Researcher: The target is an Ltp family lipoprotein from Streptococcus: MSKLGIYDQLTSDVEKYAAEDAQYAVDHLKANYKKAALKRAKSYYKIMHMSKQDIYDQLSNENGDKFTAEQAQYAIDHAKLDYKKSALEKAKSYKKTLDLSSDEIYEQLTSEHRAKFTTEEAQYTIDHLND

The starting nanobody, numbered sequentially, is: EVQLVESGGGLVQPGGSLRLSCTASGMVSDLNKMGWYRQAPGNQRELAATITSSGRTNYADSVKGRFTISRDKNTVYLQMNSLKPEDTAVYYCHLAMFDPFDIERHYWGQGTQVTVSS

In silico complex, binder last:
């Protein structure tokens, strides 16, 4: 349930909480939303080998997880993830499945429409795949 | 959902030729690998030929020089020349790709019979 949905439920004719009490509850759920975003970011990294930017975009996307920009930023700042490692794992998957060349892997990793890794992270991958 | 439609199998004399085709329809990613695998009676399914979306090819040793794989976007062709009785099998079209959520997906056709007999 969204933050707005929880507030509306708490202040509804059914629940009838005062606005001050509903705001307090939502503010504490705000802290829970940051922790939820953090947990989701770690899951994306572990399961999907996603880049930092791709995780941020997925967390904050209206058609995705719908976290606020603040909650998404909190998640990527506190997750302490190694994106060179996830880039390498993603590259191994591309090579195994599609037989991509090193240049094709680099382009896939750095594409804004695909994996969205930094050029440094993609270069690390190329250096460690040994073609 | 992605679907593969195969055609072109049949019965041919040794030394003859056949051309298989397979079209992938649906939400097919630009980067993918298509190919043909074959399964003879009593054997495991084995690679015959693959081609990437950039045109890089790979062939099993048993067909190299006789089979040619090519593609036009999401349609893949297998030109089979100098056919031998050993080439008798069901030929399956295969597509590997990553979907829009970057999940690895594999699709198979229903298979088309190729029979080479004197």
């Amino acid at each position: 349930m969204s933050k707005l949905g929880i507030y509306d439920q708490l202040t509804s004719d059914v629940e009838k909480y005062a606005a001050e009490d509903a705001q307090y509850a939502v503010d504490h759920l705000k802290a829970n939303y940051k922790k939820a975003a953090l947990k989701r970011a770690k899951s994306y990294y572990k399961i999907m080998h996603m880049s930092k930017q791709d995780i941020y975009d997925q967390l904050s996307n209206e058609n995705g997880d719908k976290f606020t920009a603040e909650q998404a930023q909190y998640a990527i700042d506190h997750a302490k993830l190694d994106y060179k490692k996830s880039a390498l794992e993603k590259a191994k998957s591309y090579k195994k499945t599609l037989d991509l060349s090193s240049d094709e892997i680099y382009e896939q990793l750095t594409s804004e429409h695909r994996a969205k890794f930094t050029t440094e992270e993609a270069q690390y991958t190329i250096d460690h795949l040994n073609d | 959902e992605v679907q593969l439609v195969e055609s072109g199998g049949g019965l041919v004399q040794p030394g003859g030729s056949l051309r298989l085709s397979c079209t992938a329809s649906g939400m097919v990613s630009d980067l993918n690998k298509m190919g043909w695998y074959r399964q003879a009676p009593g054997n495991q399914r084995e690679l015959a030929a693959t081609i990437t979306s950039s045109g890089r090819t790979n062939y099993a040793d048993s067909v190299k020089g006789r089979f040619t794989i090519s593609r036009d976007k999401n349609t893949v062709y297998l030109q089979m020349n100098s056919l031998k009785p050993e080439d008798t099998a069901v030929y399956y079209c295969h597509l590997a790709m990553f979907d829009p959520f970057d999940i690895e997906r594999h699709y198979w056709g229903q298979g088309t019979q190729v029979t080479v007999s004197s």

Modeller: Every structure discussed, and every gain, loss or tie, is computed rather than measured.

Researcher: Is the nanobody's S54→R variant predicted to be a weaker or stronger partner for the target?

Modeller: Apparently neither. In CDR2, serine hydrogen-bonds to target E104, while arginine forms salt bridges with target E104 and E107. The cost of shedding water from those charges may offset the pairing. The starting design remains the template, our best so far.

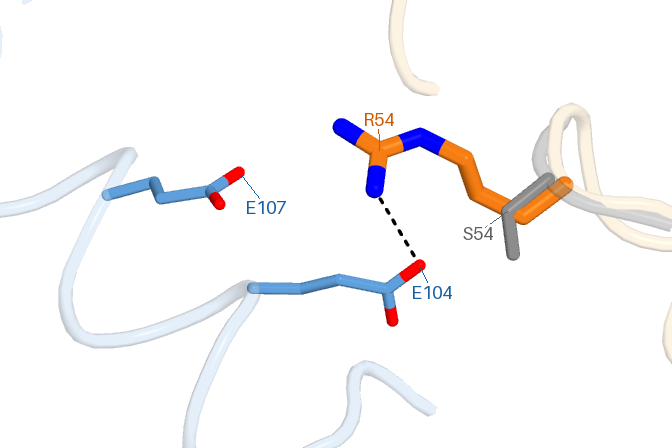
S54→R beside target E104 and E107, with the old side chain gray, the new one orange and target residues blue. Here and below, any dashes link polar atoms that lie close in one sampled model; the description keeps to bonds found in a majority of the models.

Researcher: Does modelled binding get worse or better with A96→L?

Modeller: Much worse, most likely. This CDR3 alanine only grazes target T97 and L98, and with leucine the candidate has no reliable bound arrangement. The larger side chain may not fit in this template.

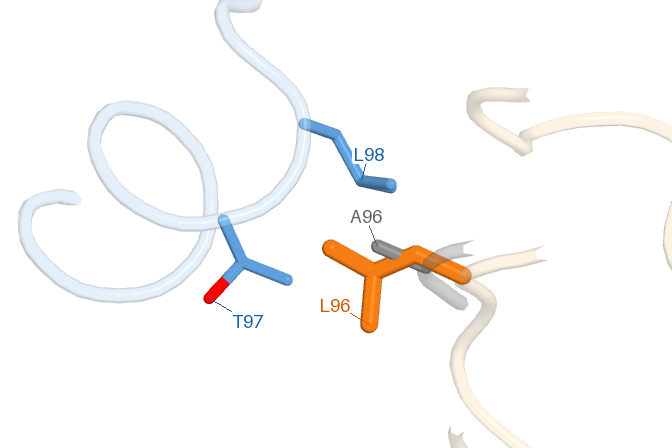
A96→L beside target T97 and L98.

Researcher: Is K33→Y + F101→V predicted to be the better binder?

Modeller: No, predicted far worse, with no convincing placement. In CDR1, K33 hydrogen-bonds to the backbone of target T97 and rests against target L98, while F101 in CDR3 just brushes target M48. Losing the lysine's contacts could matter, but neither replacement is isolated.

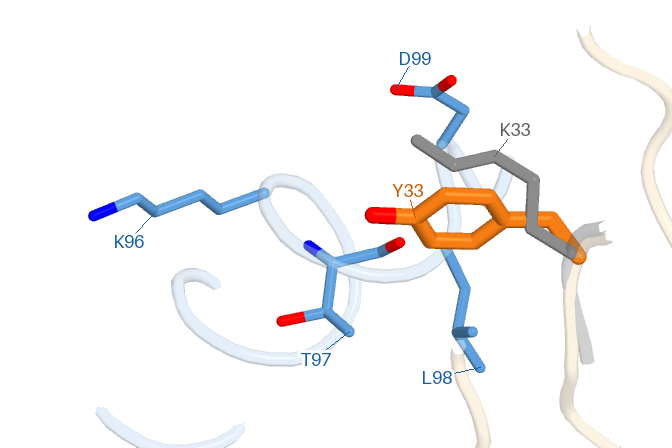
K33→Y, overlaid on the template's pose, near target T97, L98 and D99.

Researcher: Should I prioritize T52→W + R56→K when choosing binders to make?

Modeller: No, deprioritize it; predicted binding falls sharply, and docking becomes uncertain. In CDR2, T52 skims target L98 and D99, and R56 hydrogen-bonds to that aspartate's backbone. Tryptophan might crowd this spot, or lysine might miss the bond.

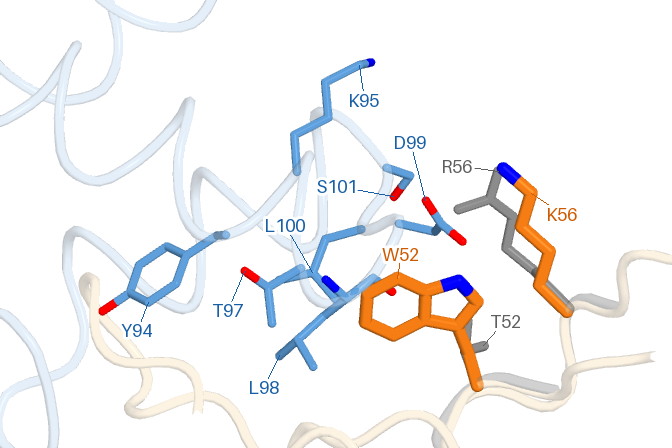
T52→W + R56→K, overlaid on the template's pose, near target L98, D99 and L100.

Researcher: Is L31→V + R56→H expected to bind better than the template?

Modeller: No, they're on par in the prediction, so the template stays. Valine in CDR1 preserves leucine's packing against target L100 and Q108. Histidine loses the bond to target D99's backbone, suggesting that bond is dispensable here.

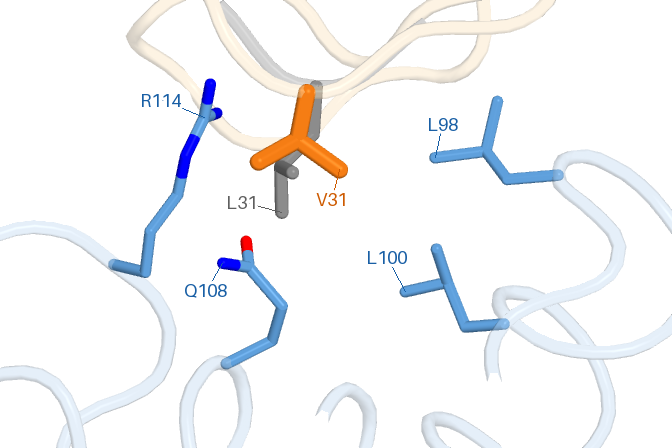
L31→V among target L98, L100, Q108 and R114.

Researcher: Is R56→K + F98→R a weaker or stronger partner in the model?

Modeller: Far weaker, it appears, with no dependable pose. Besides changing the residue bonded to target D99, it removes a CDR3 ring lying against target S93, Y94, T97 and L98. A charge probably suits that helical patch poorly, though the lysine may contribute too.

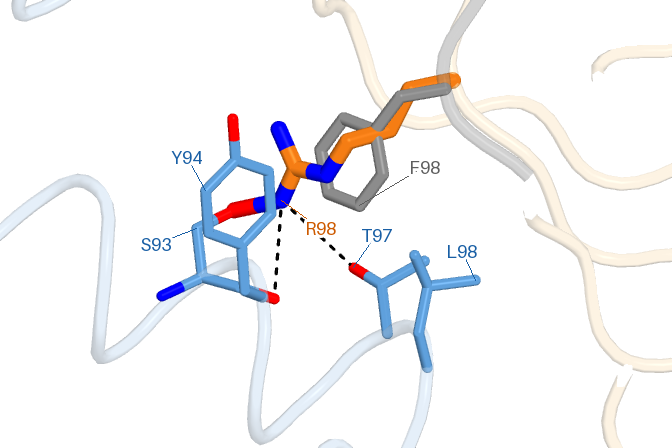
F98→R beside target S93, Y94, T97 and L98.

Researcher: Does predicted binding get worse or better with S54→Y + P100→R?

Modeller: Better, most likely, and this becomes the template. Where serine bonded only to target E104, tyrosine lies against target L100, E104 and E107 and hydrogen-bonds to E107 and Q108. Position 100 in CDR3 makes no lasting contact before or after. A ring with a polar tip plausibly suits this mixed surface, but the replacements' effects can't be separated.

Elsewhere, binder D30 gains a salt bridge with target R114, and binder L31 reaches target Y94 and L98. Binder K33 and D102 lose their hydrogen bonds to target T97 and Y94, respectively.

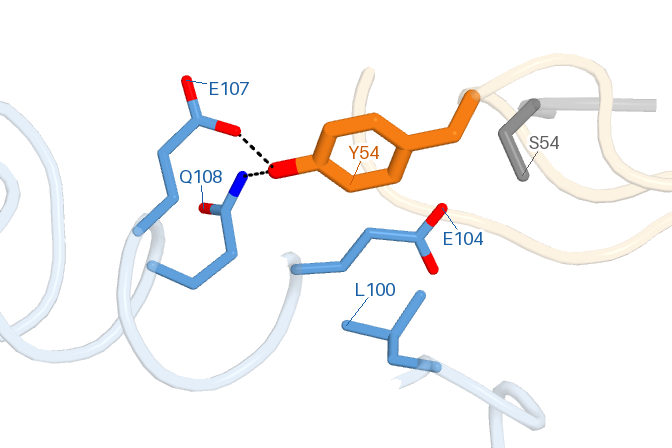
S54→Y among target L100, E104, E107 and Q108.

Researcher: Is L31→E + F98→Y predicted to be the better binder?

Modeller: No, predicted much worse, without a trustworthy pose. Binder L31 sits among target Y94, L98, L100, Q108 and R114, where burying glutamate could be costly. Tyrosine also adds a hydroxyl that the target patch around Y94 and T97 may not accommodate.

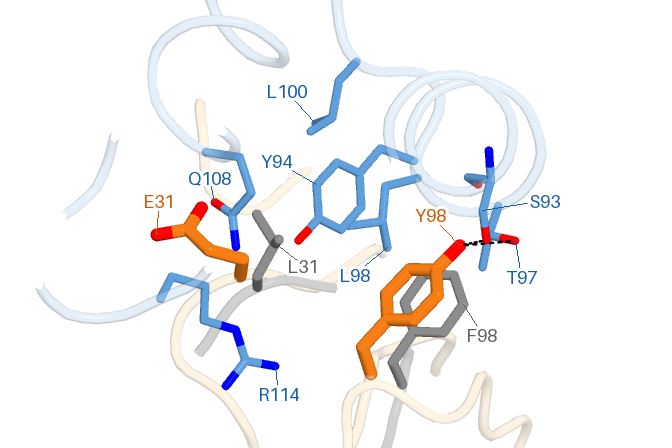
L31→E + F98→Y near target Y94, T97, L98, L100 and R114.

Researcher: Should I prioritize L31→F + N32→D?

Modeller: No particular reason; computed binding is about unchanged, and the template stays. Phenylalanine keeps leucine's target neighbours, suggesting some latitude in nonpolar size. Next door in CDR1, residue 32 only grazes target L98 either way. The hydrogen bonds to target T97 and Y94 return, but binder D30's salt bridge goes.

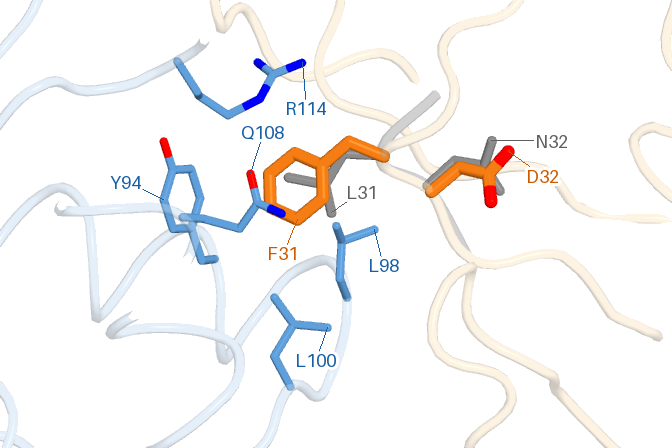
L31→F + N32→D near target Y94, L98, L100, Q108 and R114.

Researcher: Is K33→Y + F98→Y expected to outperform the template?

Modeller: No, it's a far poorer predicted binder and can't be placed reliably. Both original residues lean on target L98. A bulky ring at 33 or an extra hydroxyl at 98 could disturb that shared packing.

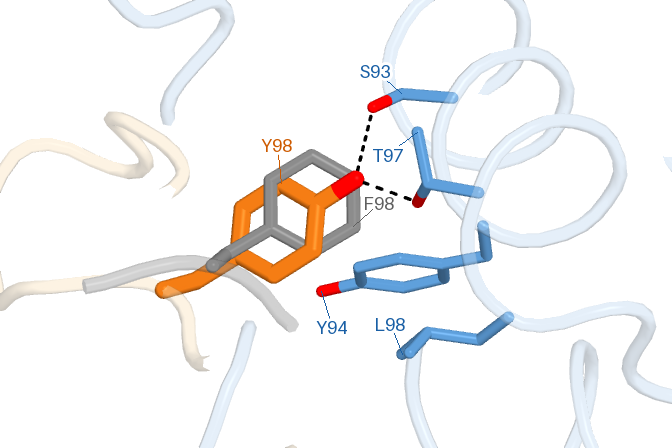
F98→Y beside target S93, Y94, T97 and L98.

Researcher: Is L31→Y + M97→V modelled as a weaker or stronger partner?

Modeller: Much weaker, it appears, with no settled pose. Phenylalanine is tolerated at 31, so tyrosine's hydroxyl may be unwelcome near target Y94, L98 and L100. However, although binder M97 hardly meets target L98, a branched valine there could reshape CDR3.

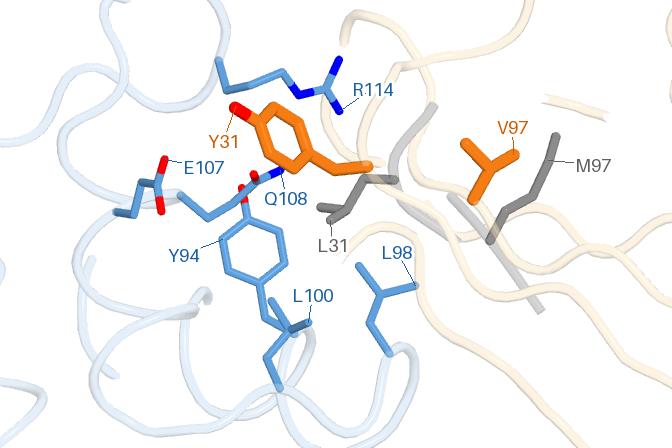
L31→Y + M97→V near target Y94, L98, L100 and Q108.

Researcher: Does predicted binding get worse or better with A96→L on the current template?

Modeller: Better, most likely, so it is carried forward. Leucine packs against target T97, which alanine only brushed. Binder K33 regains its bond to that threonine's backbone, binder D99 gains a backbone hydrogen bond with target R114, and binder R100 forms a salt bridge with target D54.

The same replacement does badly in the starting design. Perhaps S54→Y + P100→R shifts the loops enough to make room for it.

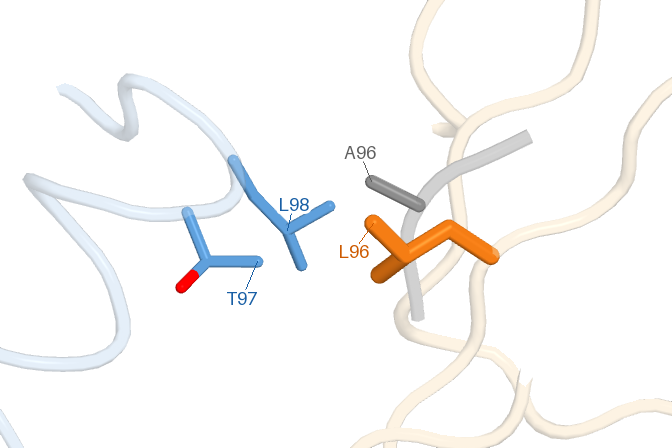
A96→L beside target T97 and L98.

Researcher: Is N32→V + S53→I predicted to be the better binder?

Modeller: Yes, predicted better, and it becomes the template. Valine, like asparagine, merely skims target L98. Isoleucine in CDR2 just reaches target Q108, whereas serine had no stable contact. Binder K33 gains a salt bridge with target D99, while binder E104 loses its hydrogen bond to target T97. The new side chains' faint contacts don't explain the gain, which may be indirect.

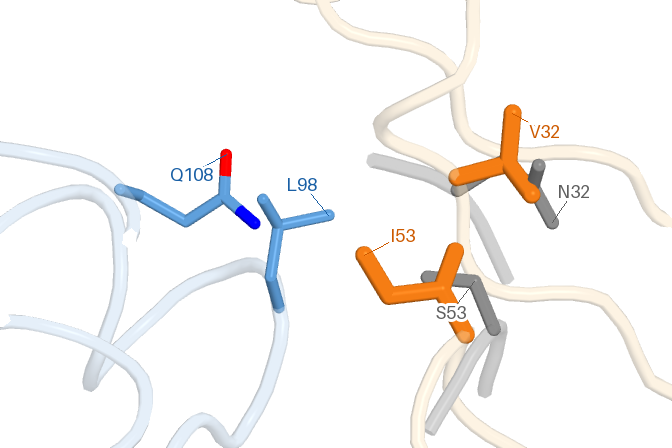
N32→V + S53→I near target L98 and Q108.

Researcher: Should I prioritize L31→Q + Y54→R?

Modeller: No, deprioritize it; expected binding drops steeply, leaving no credible pose. Glutamine brings polarity to where leucine meets target Y94 and L98, and arginine replaces the ring spanning target L100, E104 and E107. Either could hurt, since arginine at 54 only matched serine earlier.

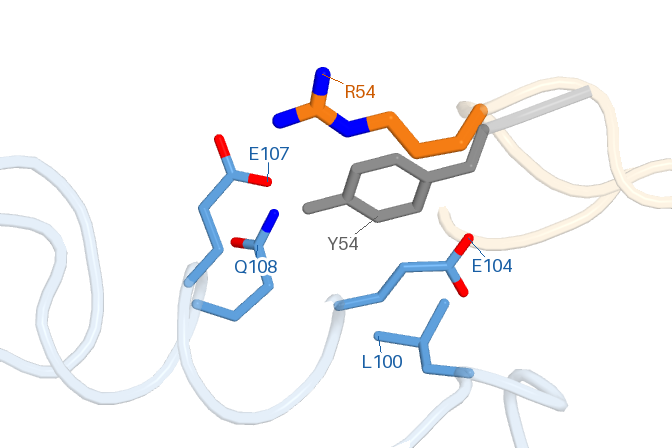
Y54→R, overlaid on the template's pose, near target L100, E104, E107 and Q108.

Researcher: Is K33→R + F98→I expected to bind better than the template?

Modeller: No, it's predicted to be much poorer, and its placement is uncertain. Arginine keeps the charge but may not reproduce lysine's fit against target T97, L98 and D99. Isoleucine stays nonpolar but lacks the flat face that phenylalanine presents to the target helix.

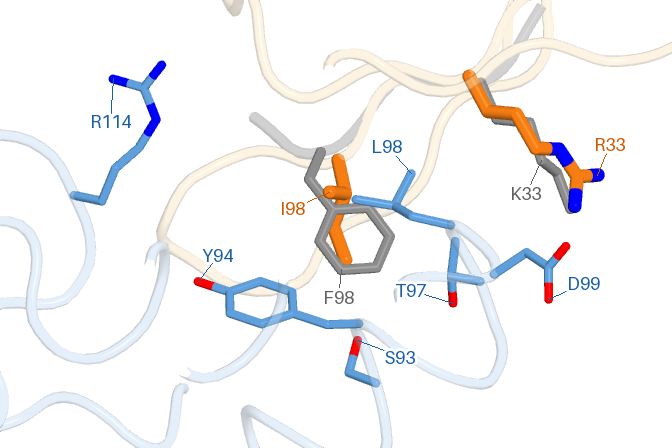
K33→R + F98→I near target S93, Y94, T97, L98 and D99.

Researcher: Is K33→Q + Y54→R a weaker or stronger predicted partner?

Modeller: Far weaker, it appears, with no clear binding mode. Glutamine can't keep lysine's salt bridge with target D99, and tyrosine's packing and bonds to target E107 and Q108 are given up too. Both losses may contribute.

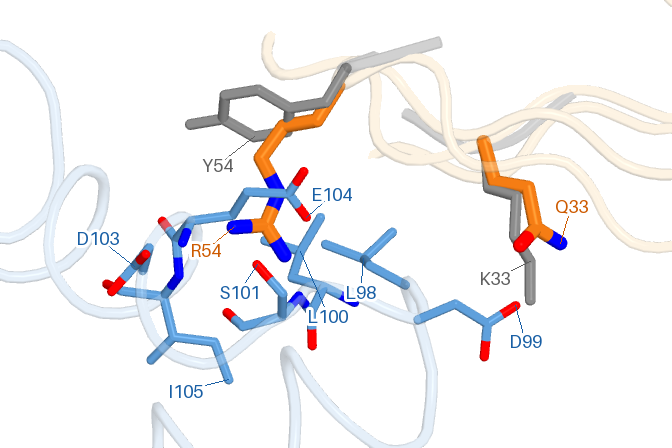
K33→Q + Y54→R, overlaid on the template's pose, near target L98, D99, L100 and E104.

Researcher: Does computed binding get worse or better with F98→W + D102→W?

Modeller: Much worse, most likely. Tryptophan at 98 still meets target S93, Y94 and L98 but loses T97 and the backbone bond with R114. Also in CDR3, D102 trades salt bridges with target K90 and R114, and a hydrogen bond to Y94, for packing against target M50, K90, R114 and A115. Binder R100 loses its bridge to target D54. Added bulk seems a poor substitute for those pairings, though neither replacement is tested alone.

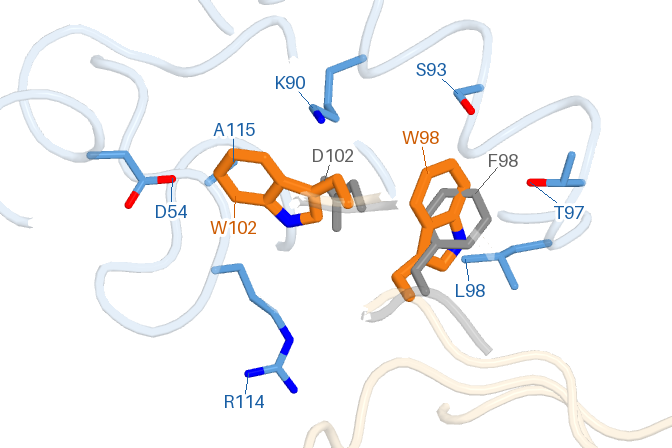
F98→W + D102→W near target K90, S93, T97, L98 and R114.

Researcher: Which candidate is best overall?

Modeller: The one carrying N32→V + S53→I + S54→Y + A96→L + P100→R. It has a confidently modelled interface and is predicted to bind far better than the start: EVQLVESGGGLVQPGGSLRLSCTASGMVSDLVKMGWYRQAPGNQRELAATITIYGRTNYADSVKGRFTISRDKNTVYLQMNSLKPEDTAVYYCHLLMFDRFDIERHYWGQGTQVTVSS

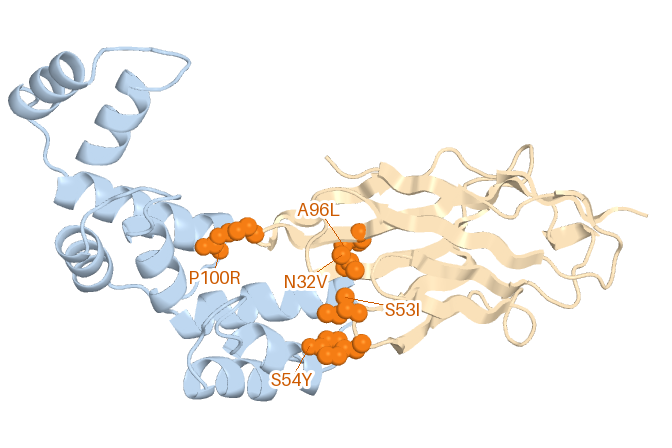
The final complex, with the target pale blue, the binder pale orange and the changed side chains as orange spheres.

Researcher: What does this target want from a binder?

Modeller: The predictions favor nonpolar packing around target Y94, T97 and L98. That means phenylalanine at binder 98, a hydrophobic residue at 31, and leucine at 96 once Y54 and R100 are present. Around that core, they favor binder Y54 against target L100, E104 and E107, plus complementary charges: binder K33 with target D99, binder R100 with target D54, and binder D102 with target K90 and R114. Binder V32 and I53 help as a pair despite little contact.

They disfavor candidates that replace binder K33, Y54 or F98, put polar groups at 31, or introduce tryptophan at 52 or 102. Those warnings all come from paired replacements, so each position's share remains an inference.